User: The target is an ankyrin from Coemansia.

Target sequence: MEHSEYSDFLTEADIIAAPKLSNDKKRELVSQSFARTASNGDVNALERVWETCRGSQWVDIDYRDDQGSTPLICASCFGHTHIAELLLEYGASPHTPKG

Starting nanobody, numbered sequentially along the chain: QVQLVESGGGLVQPGGSLRLSCAASGFLSSAILMSWVRQAPGEGFEWVSSILVTGEVYDGDSAKGRFTTSRDDAKNTLYLQMSNLQPEDTGVYYCATGEFGPPGIRPGSWGQGTQVTVSS

Modelled complex:
Amino acid sequence: MEHSEYSDFLTEADIIAAPKLSNDKKRELVSQSFARTASNGDVNALERVWETCRGSQWVDIDYRDDQGSTPLICASCFGHTHIAELLLEYGASPHTPKG
Amino acid sequence: QVQLVESGGGLVQPGGSLRLSCAASGFLSSAILMSWVRQAPGEGFEWVSSILVTGEVYDGDSAKGRFTTSRDDAKNTLYLQMSNLQPEDTGVYYCATGEFGPPGIRPGSWGQGTQVTVSS
Repeated sequence: MEHSEYSDFLTEADIIAAPKLSNDKKRELVSQSFARTASNGDVNALERVWETCRGSQWVDIDYRDDQGSTPLICASCFGHTHIAELLLEYGASPHTPKG
Repeated sequence: QVQLVESGGGLVQPGGSLRLSCAASGFLSSAILMSWVRQAPGEGFEWVSSILVTGEVYDGDSAKGRFTTSRDDAKNTLYLQMSNLQPEDTGVYYCATGEFGPPGIRPGSWGQGTQVTVSS
């Protein structure tokens, strides 16, 4: 059991993990977080999420936000050219209407 | 790395209200949830609530019926509205981020905390 300077009773992991989330919910959350990194232009975070989450195993590369925009659409609209290139390398569709 | 700064704590009488804020500097890009936790003097941490990037809120026992957790994405700010405060609510209140590291959630950043004191 590892203790930090915060407490002898609970670890940081216990506190953060108190909500019990299904794997489907975790996939949704990670996909939304990934899309947000693309919109914000945060290249380092984008690469970290993709590598940590084992690519498409946890991240829906074509996840659509409330406006129907994918990460590629958002990166393109905000002028984040390098991110758009990475998304295409990761397999993002150029534009696909929802089925 | 996101830095988190809590504010809004203070001295309040029993039955009173406070609103805590947690301002994030930088993007919350990799966080999939944020949590409020508290620690009374000489005691361990107690989970208060979590809010997901989707906006869904999960409350601990201490929060149900009295505390409301919300976020303002435009301001990168997490809020905890506390009402009907009692002396047992006294403690340091922290916000923290959770990041996804398959298959679980890993600790991200913690703030320095804001003191809440409830006494006559």

All structures and mutation effects here come from computation rather than measurement.

Is predicted binding stronger or weaker for the variant with S30Y, S50Y and P102W?

Expert: Much weaker. In the starting binder, S30 grazes target S33, T37, R48 and V49, S50 rests on target P19, and P102 lies against target T52, C53 and W58. With bulky aromatics at all three positions, the binder cannot be placed reliably. Crowding is plausible, but no single mutation can be blamed.

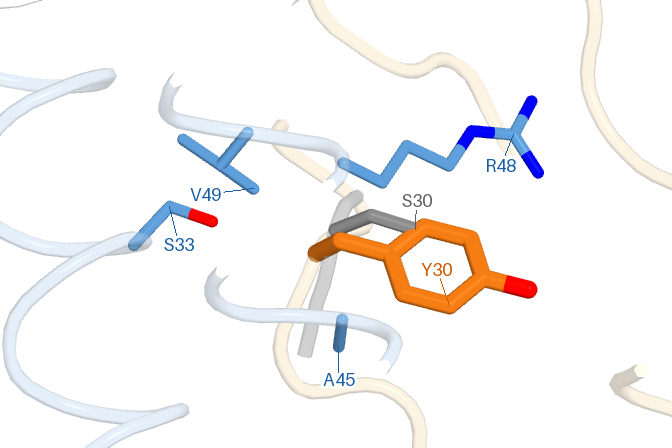
S30Y near target S33, R48 and V49, with the old side chain gray, the new one orange and target residues blue. Dashes in these pictures mark polar contacts in a single prediction; the text goes by what most predictions agree on, which may be fewer bonds.

User: Would F100L hurt the binder's grip on the target?

Expert: Yes, it is predicted to weaken binding severely. F100 in CDR3 nestles among target K26, V30, C53 and W58, and leucine leaves no dependable binding mode. Leucine is also hydrophobic, so the site probably needs the broad, flat surface of a ring.

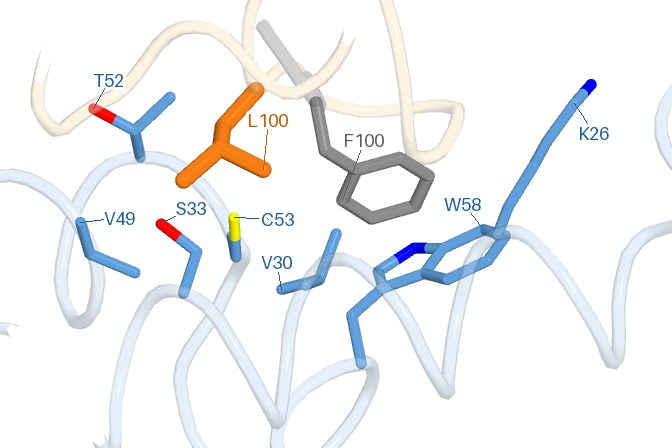
F100L among target K26, V30, C53 and W58.

User: Does the variant with L28V, L33F and T97D improve binding?

Expert: No, it is a large predicted regression. Binder L28 only brushes target R36, as binder L33 and T97 do target I16, yet the variant has no convincing fit. Aspartate's charge may be costly beside that nonpolar isoleucine, though its effect is not isolated.

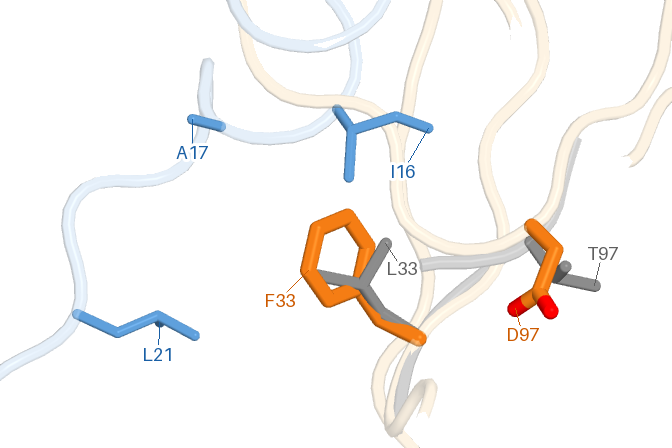
L33F and T97D laid onto the earlier pose, near target I16, A17 and L21.

User: Describe the expected binding consequence of P103V.

Expert: Decline, and a steep one. Binder P103 makes a backbone hydrogen bond to target K26, while the valine variant has no reliable placement. Proline restricts the backbone and may hold CDR3 in a shape this starting interface needs.

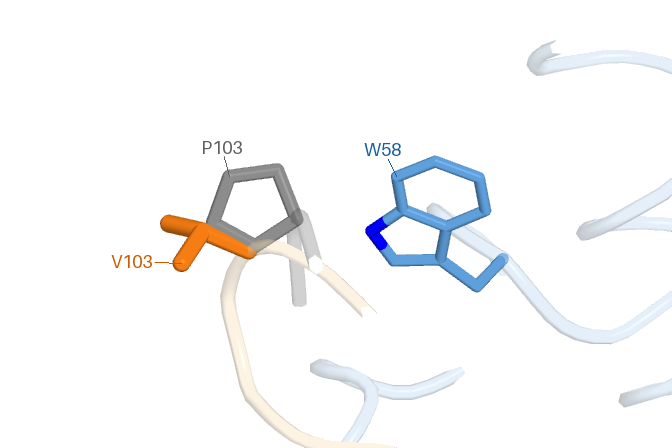
P103V beside target W58.

User: How's binding affected by V53I?

Expert: Positively, in the prediction, so this becomes the current lead. V53 in CDR2 touches target L29 and Q32. Isoleucine keeps both and reaches target S33, although binder T54 loses contact with target L29. The extra carbon seems to fill space along the target helix.

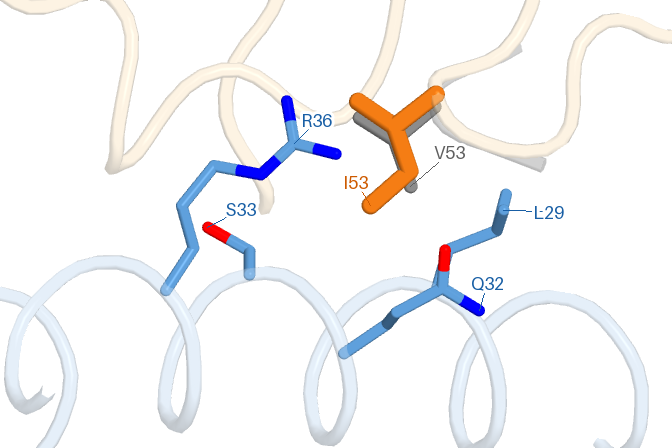
V53I against target L29, Q32, S33 and R36.

User: Pick the word for binding after adding S30L, L33Y and P103F: stronger or weaker?

Expert: Stronger, as modelled, and all three join V53I in the current lead. Binder L33 only skims target I16, whereas Y33 lies against target A18 and P19. Binder L30 gives up the hydrogen bonds serine makes to target S33 and R48 in the V53I design, and F103 trades the backbone bond to target K26 for light contact with target R54 and W58.

The binder also shifts: its S29 leaves target S33 and T37, its V37 moves from target I15 to A17, and its S35 hydrogen-bonds to that alanine's backbone. Aromatic rings pack well against proline, so Y33 may help offset the losses, but the credit belongs to the combination.

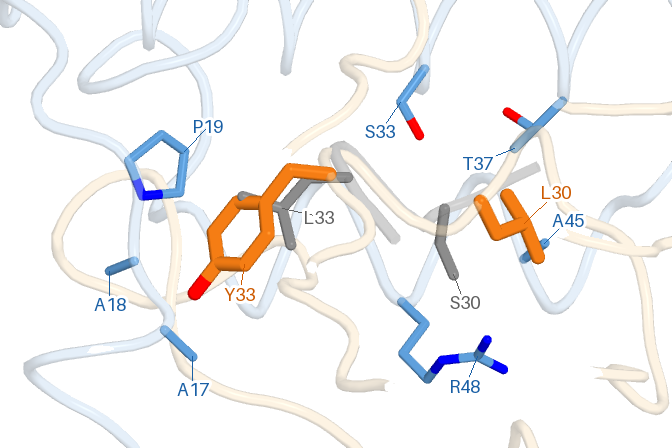
S30L and L33Y with target A18, P19, S33, T37 and R48.

User: Would F100S, G101P and P107Q together loosen the grip?

Expert: Yes, predicted binding falls sharply, with no trustworthy arrangement left. In the current lead, F100 sits against target R48, V49, T52 and C53, G101 skims the last two, and P107 meets target L10 and D14. Losing the ring is a likely cause, given F100L, though proline could also distort CDR3.

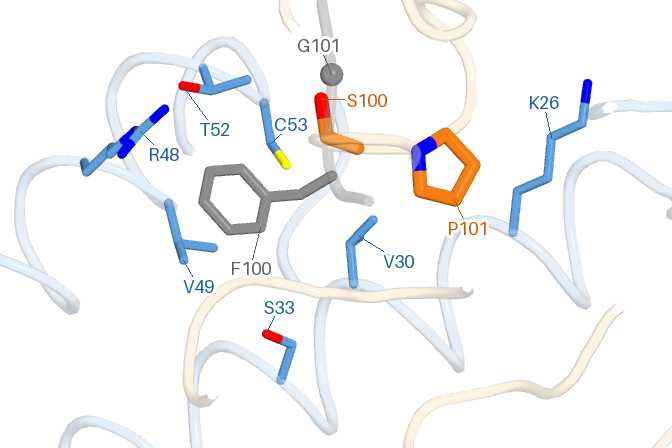
F100S and G101P near target R48, V49, T52 and C53.

User: Is the variant with L30E, S50R and F103R an improvement?

Expert: No, a major regression in computed binding. Binder L30 and F103 touch the target only lightly, while S50 sits against target P19. With three new charges, the binder finds no clear placement. A long arginine may fit poorly beside that proline, but this variant cannot separate the causes.

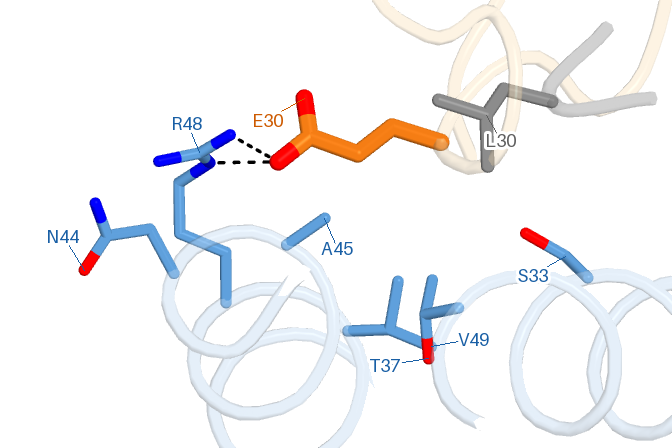
L30E near target S33, T37 and R48.

User: What is predicted for binding with Y33L, S50D and F103L?

Expert: Decline. Back to leucine, binder position 33 leaves target A18 and P19 and just grazes I16. Binder D50 swaps packing on target P19 for a hydrogen bond to the A18 backbone, and binder L103 has no lasting contact.

The pose shifts, pulling binder S35 and V37 off target A17. Binder F27 gains target A45 and R48, and binder S29 regains its bond to target S33, but these apparently do not make up for the losses around target A17 to P19.

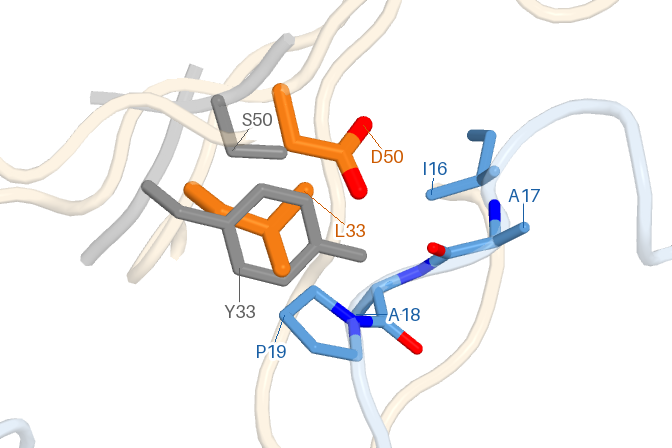
S50D and Y33L beside target I16, A17, A18 and P19.

User: How do S35R, Y58K and G101Y affect binding?

Expert: Very negatively, by prediction, and no credible pose emerges. Binder S35 fits against target A17 and bonds to its backbone, a close approach arginine probably cannot copy. Binder Y58 lightly touches target L21 and K25, as G101 does target T52 and C53, so charge repulsion or added bulk could also contribute.

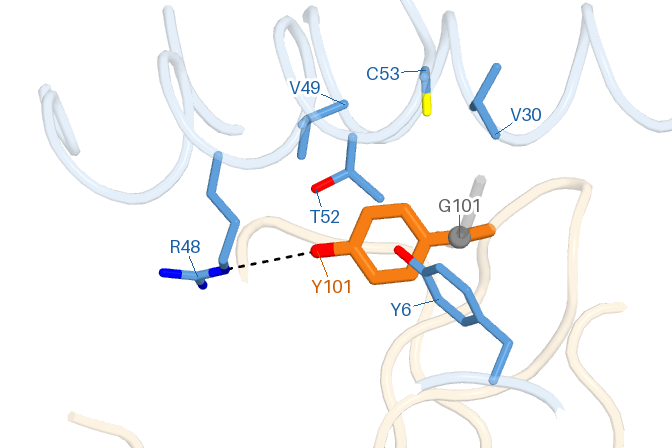
G101Y near target V49, T52 and C53.

User: Stronger or weaker with F100Y?

Expert: Neither; predicted binding is about equal, and the current lead keeps F100. Tyrosine retains the packing against target V49, T52 and C53, though not R48. This patch appears to accept a hydroxyl as long as the ring remains.

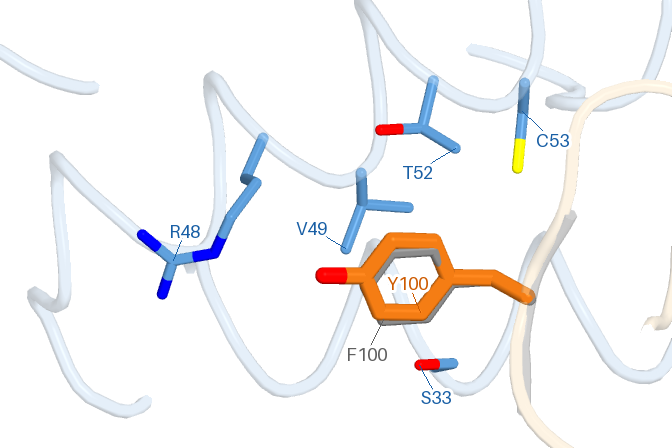
F100Y against target R48, V49, T52 and C53.

User: Would I32L hurt the binder's hold?

Expert: No, binding is expected to hold steady, and the current lead is unchanged. This CDR1 side chain moves from target L29 to V30, while binder F100 gains target S33 and loses R48. It looks like an even trade between similarly sized hydrophobic residues.

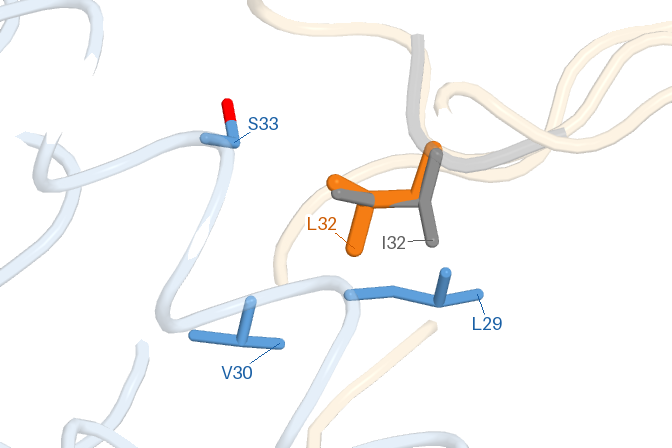
I32L beside target L29, V30 and S33.

User: Do Y33T, E56D and G101I add up to an improvement?

Expert: No, modelled binding is far worse, without a dependable pose. The variant removes the ring lying on target A18 and P19, shortens the acid that forms a salt bridge with target K25, and replaces a flexible glycine near target T52 and C53. Any of these could matter.

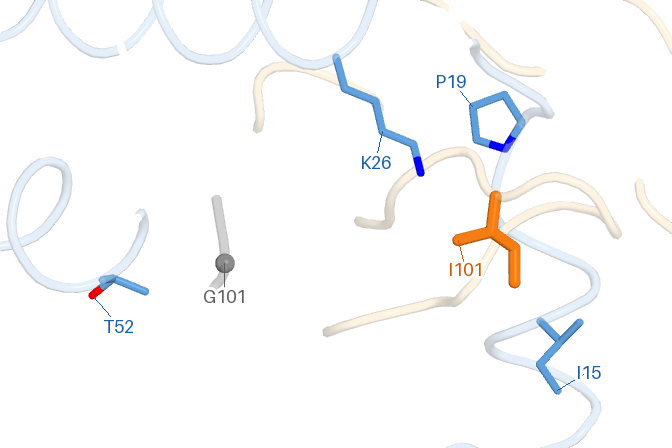
G101I laid onto the earlier pose, with target I15, P19, K26 and T52.

User: Give me a verdict on the predicted effect of Y33H.

Expert: Decline, a large one. Binder Y33 covers target A18 and P19, and histidine alone is enough to leave the binder's placement uncertain. Its smaller, more polar ring probably suits this nonpolar loop poorly.

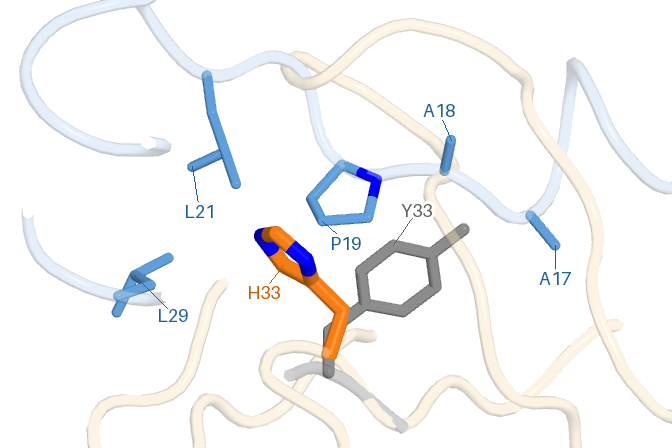
Y33H laid onto the earlier pose, near target A17, A18 and P19.

User: How's binding affected by S29N?

Expert: It isn't, really, according to the prediction. Serine and asparagine both just brush target R36 and N40, suggesting that this CDR1 position is now peripheral. The current lead keeps S29.

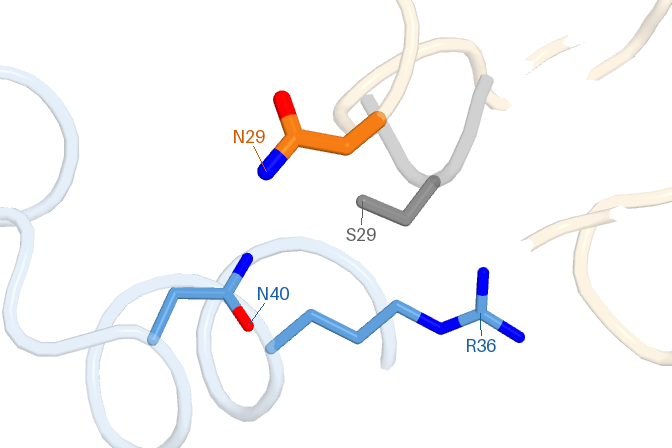
S29N near target R36 and N40.

User: Which word fits binding with I32L, E99I and F100Y: stronger or weaker?

Expert: Stronger, as predicted, and all three enter the current lead. Binder L32 touches target V30 as well as L29, Y100 keeps phenylalanine's contacts with target R48, V49, T52 and C53, and P102 gains target T52. Binder E56 also comes near the like-charged target E28.

I32L and F100Y are each neutral alone, which points to E99I or a joint effect. Neither E99 nor I99 steadily touches the target, so the contacts do not fully explain the gain.

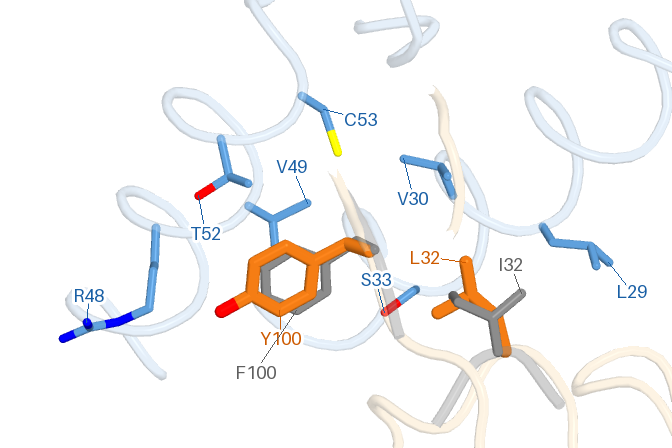
F100Y and I32L with target L29, V30, R48, V49, T52 and C53.

User: Would S50I, Y100I and P107Y weaken the grip?

Expert: Yes, a severe loss is predicted, with no reliable fit. Bulkier side chains replace binder S50, against target P19, and binder P107, against target D14. The ring facing target R48, V49, T52 and C53 also disappears. That echoes F100L, although the other mutations may share the blame.

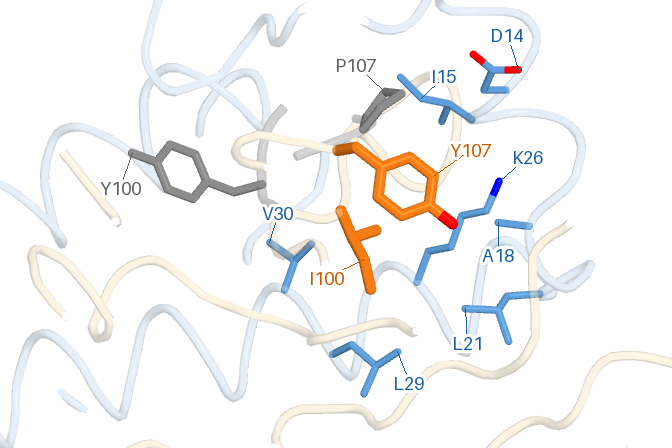
Y100I and P107Y with target D14, I15, K26 and V30.

User: Does G101V represent an improvement in binding?

Expert: No, a predicted regression. Glycine skims target T52 and C53, while valine presses against T52. Binder L30 gains target R48 and V49, and I99 gains target C53, but Y100 loses target R48. The added contacts do not explain the decline; valine may restrict a CDR3 shape that glycine allows.

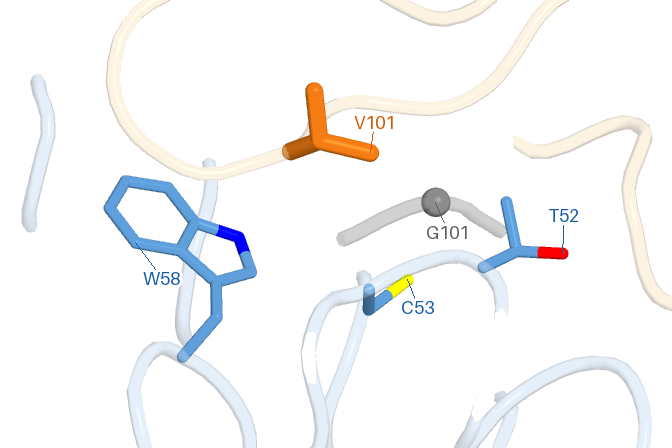
G101V near target T52, C53 and W58, with the old binder laid onto the new pose.

User: Which design is best overall?

Expert: The one carrying S30L, I32L, L33Y, V53I, E99I, F100Y and P103F. It has a confidently modelled interface and far better predicted binding than the start.

Final sequence: QVQLVESGGGLVQPGGSLRLSCAASGFLSLALYMSWVRQAPGEGFEWVSSILITGEVYDGDSAKGRFTTSRDDAKNTLYLQMSNLQPEDTGVYYCATGIYGPFGIRPGSWGQGTQVTVSS

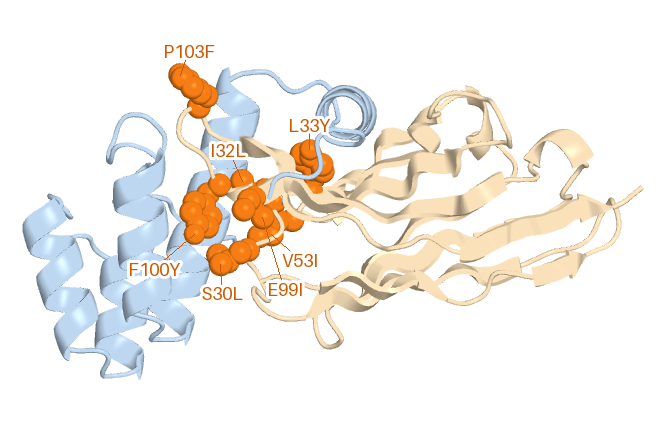
The whole final complex, with the target pale blue, the binder pale orange and side chains that differ from the start as orange spheres.

User: What does this target want from a binder?

Expert: The predictions favor two aromatic anchors: tyrosine at binder position 33 on target A18 and P19, and phenylalanine or tyrosine at 100 on target R48, V49, T52 and C53. They also favor aliphatic side chains around target L29, with leucine or isoleucine at binder position 32 and isoleucine over valine at 53.

The best design keeps small serines at 35 and 50, beside target A17 and P19, and E56 for a salt bridge with target K25, though none is varied alone. Its hydrophobic framework residues V37, F45, W47 and W110 cover the target helix from A13 to A17.

The predictions argue against losing the ring at binder position 100, putting histidine at 33 or replacing glycine at 101. Bulk or charge at 35 and 50 also looks unfavorable, although that evidence comes only from combined mutations.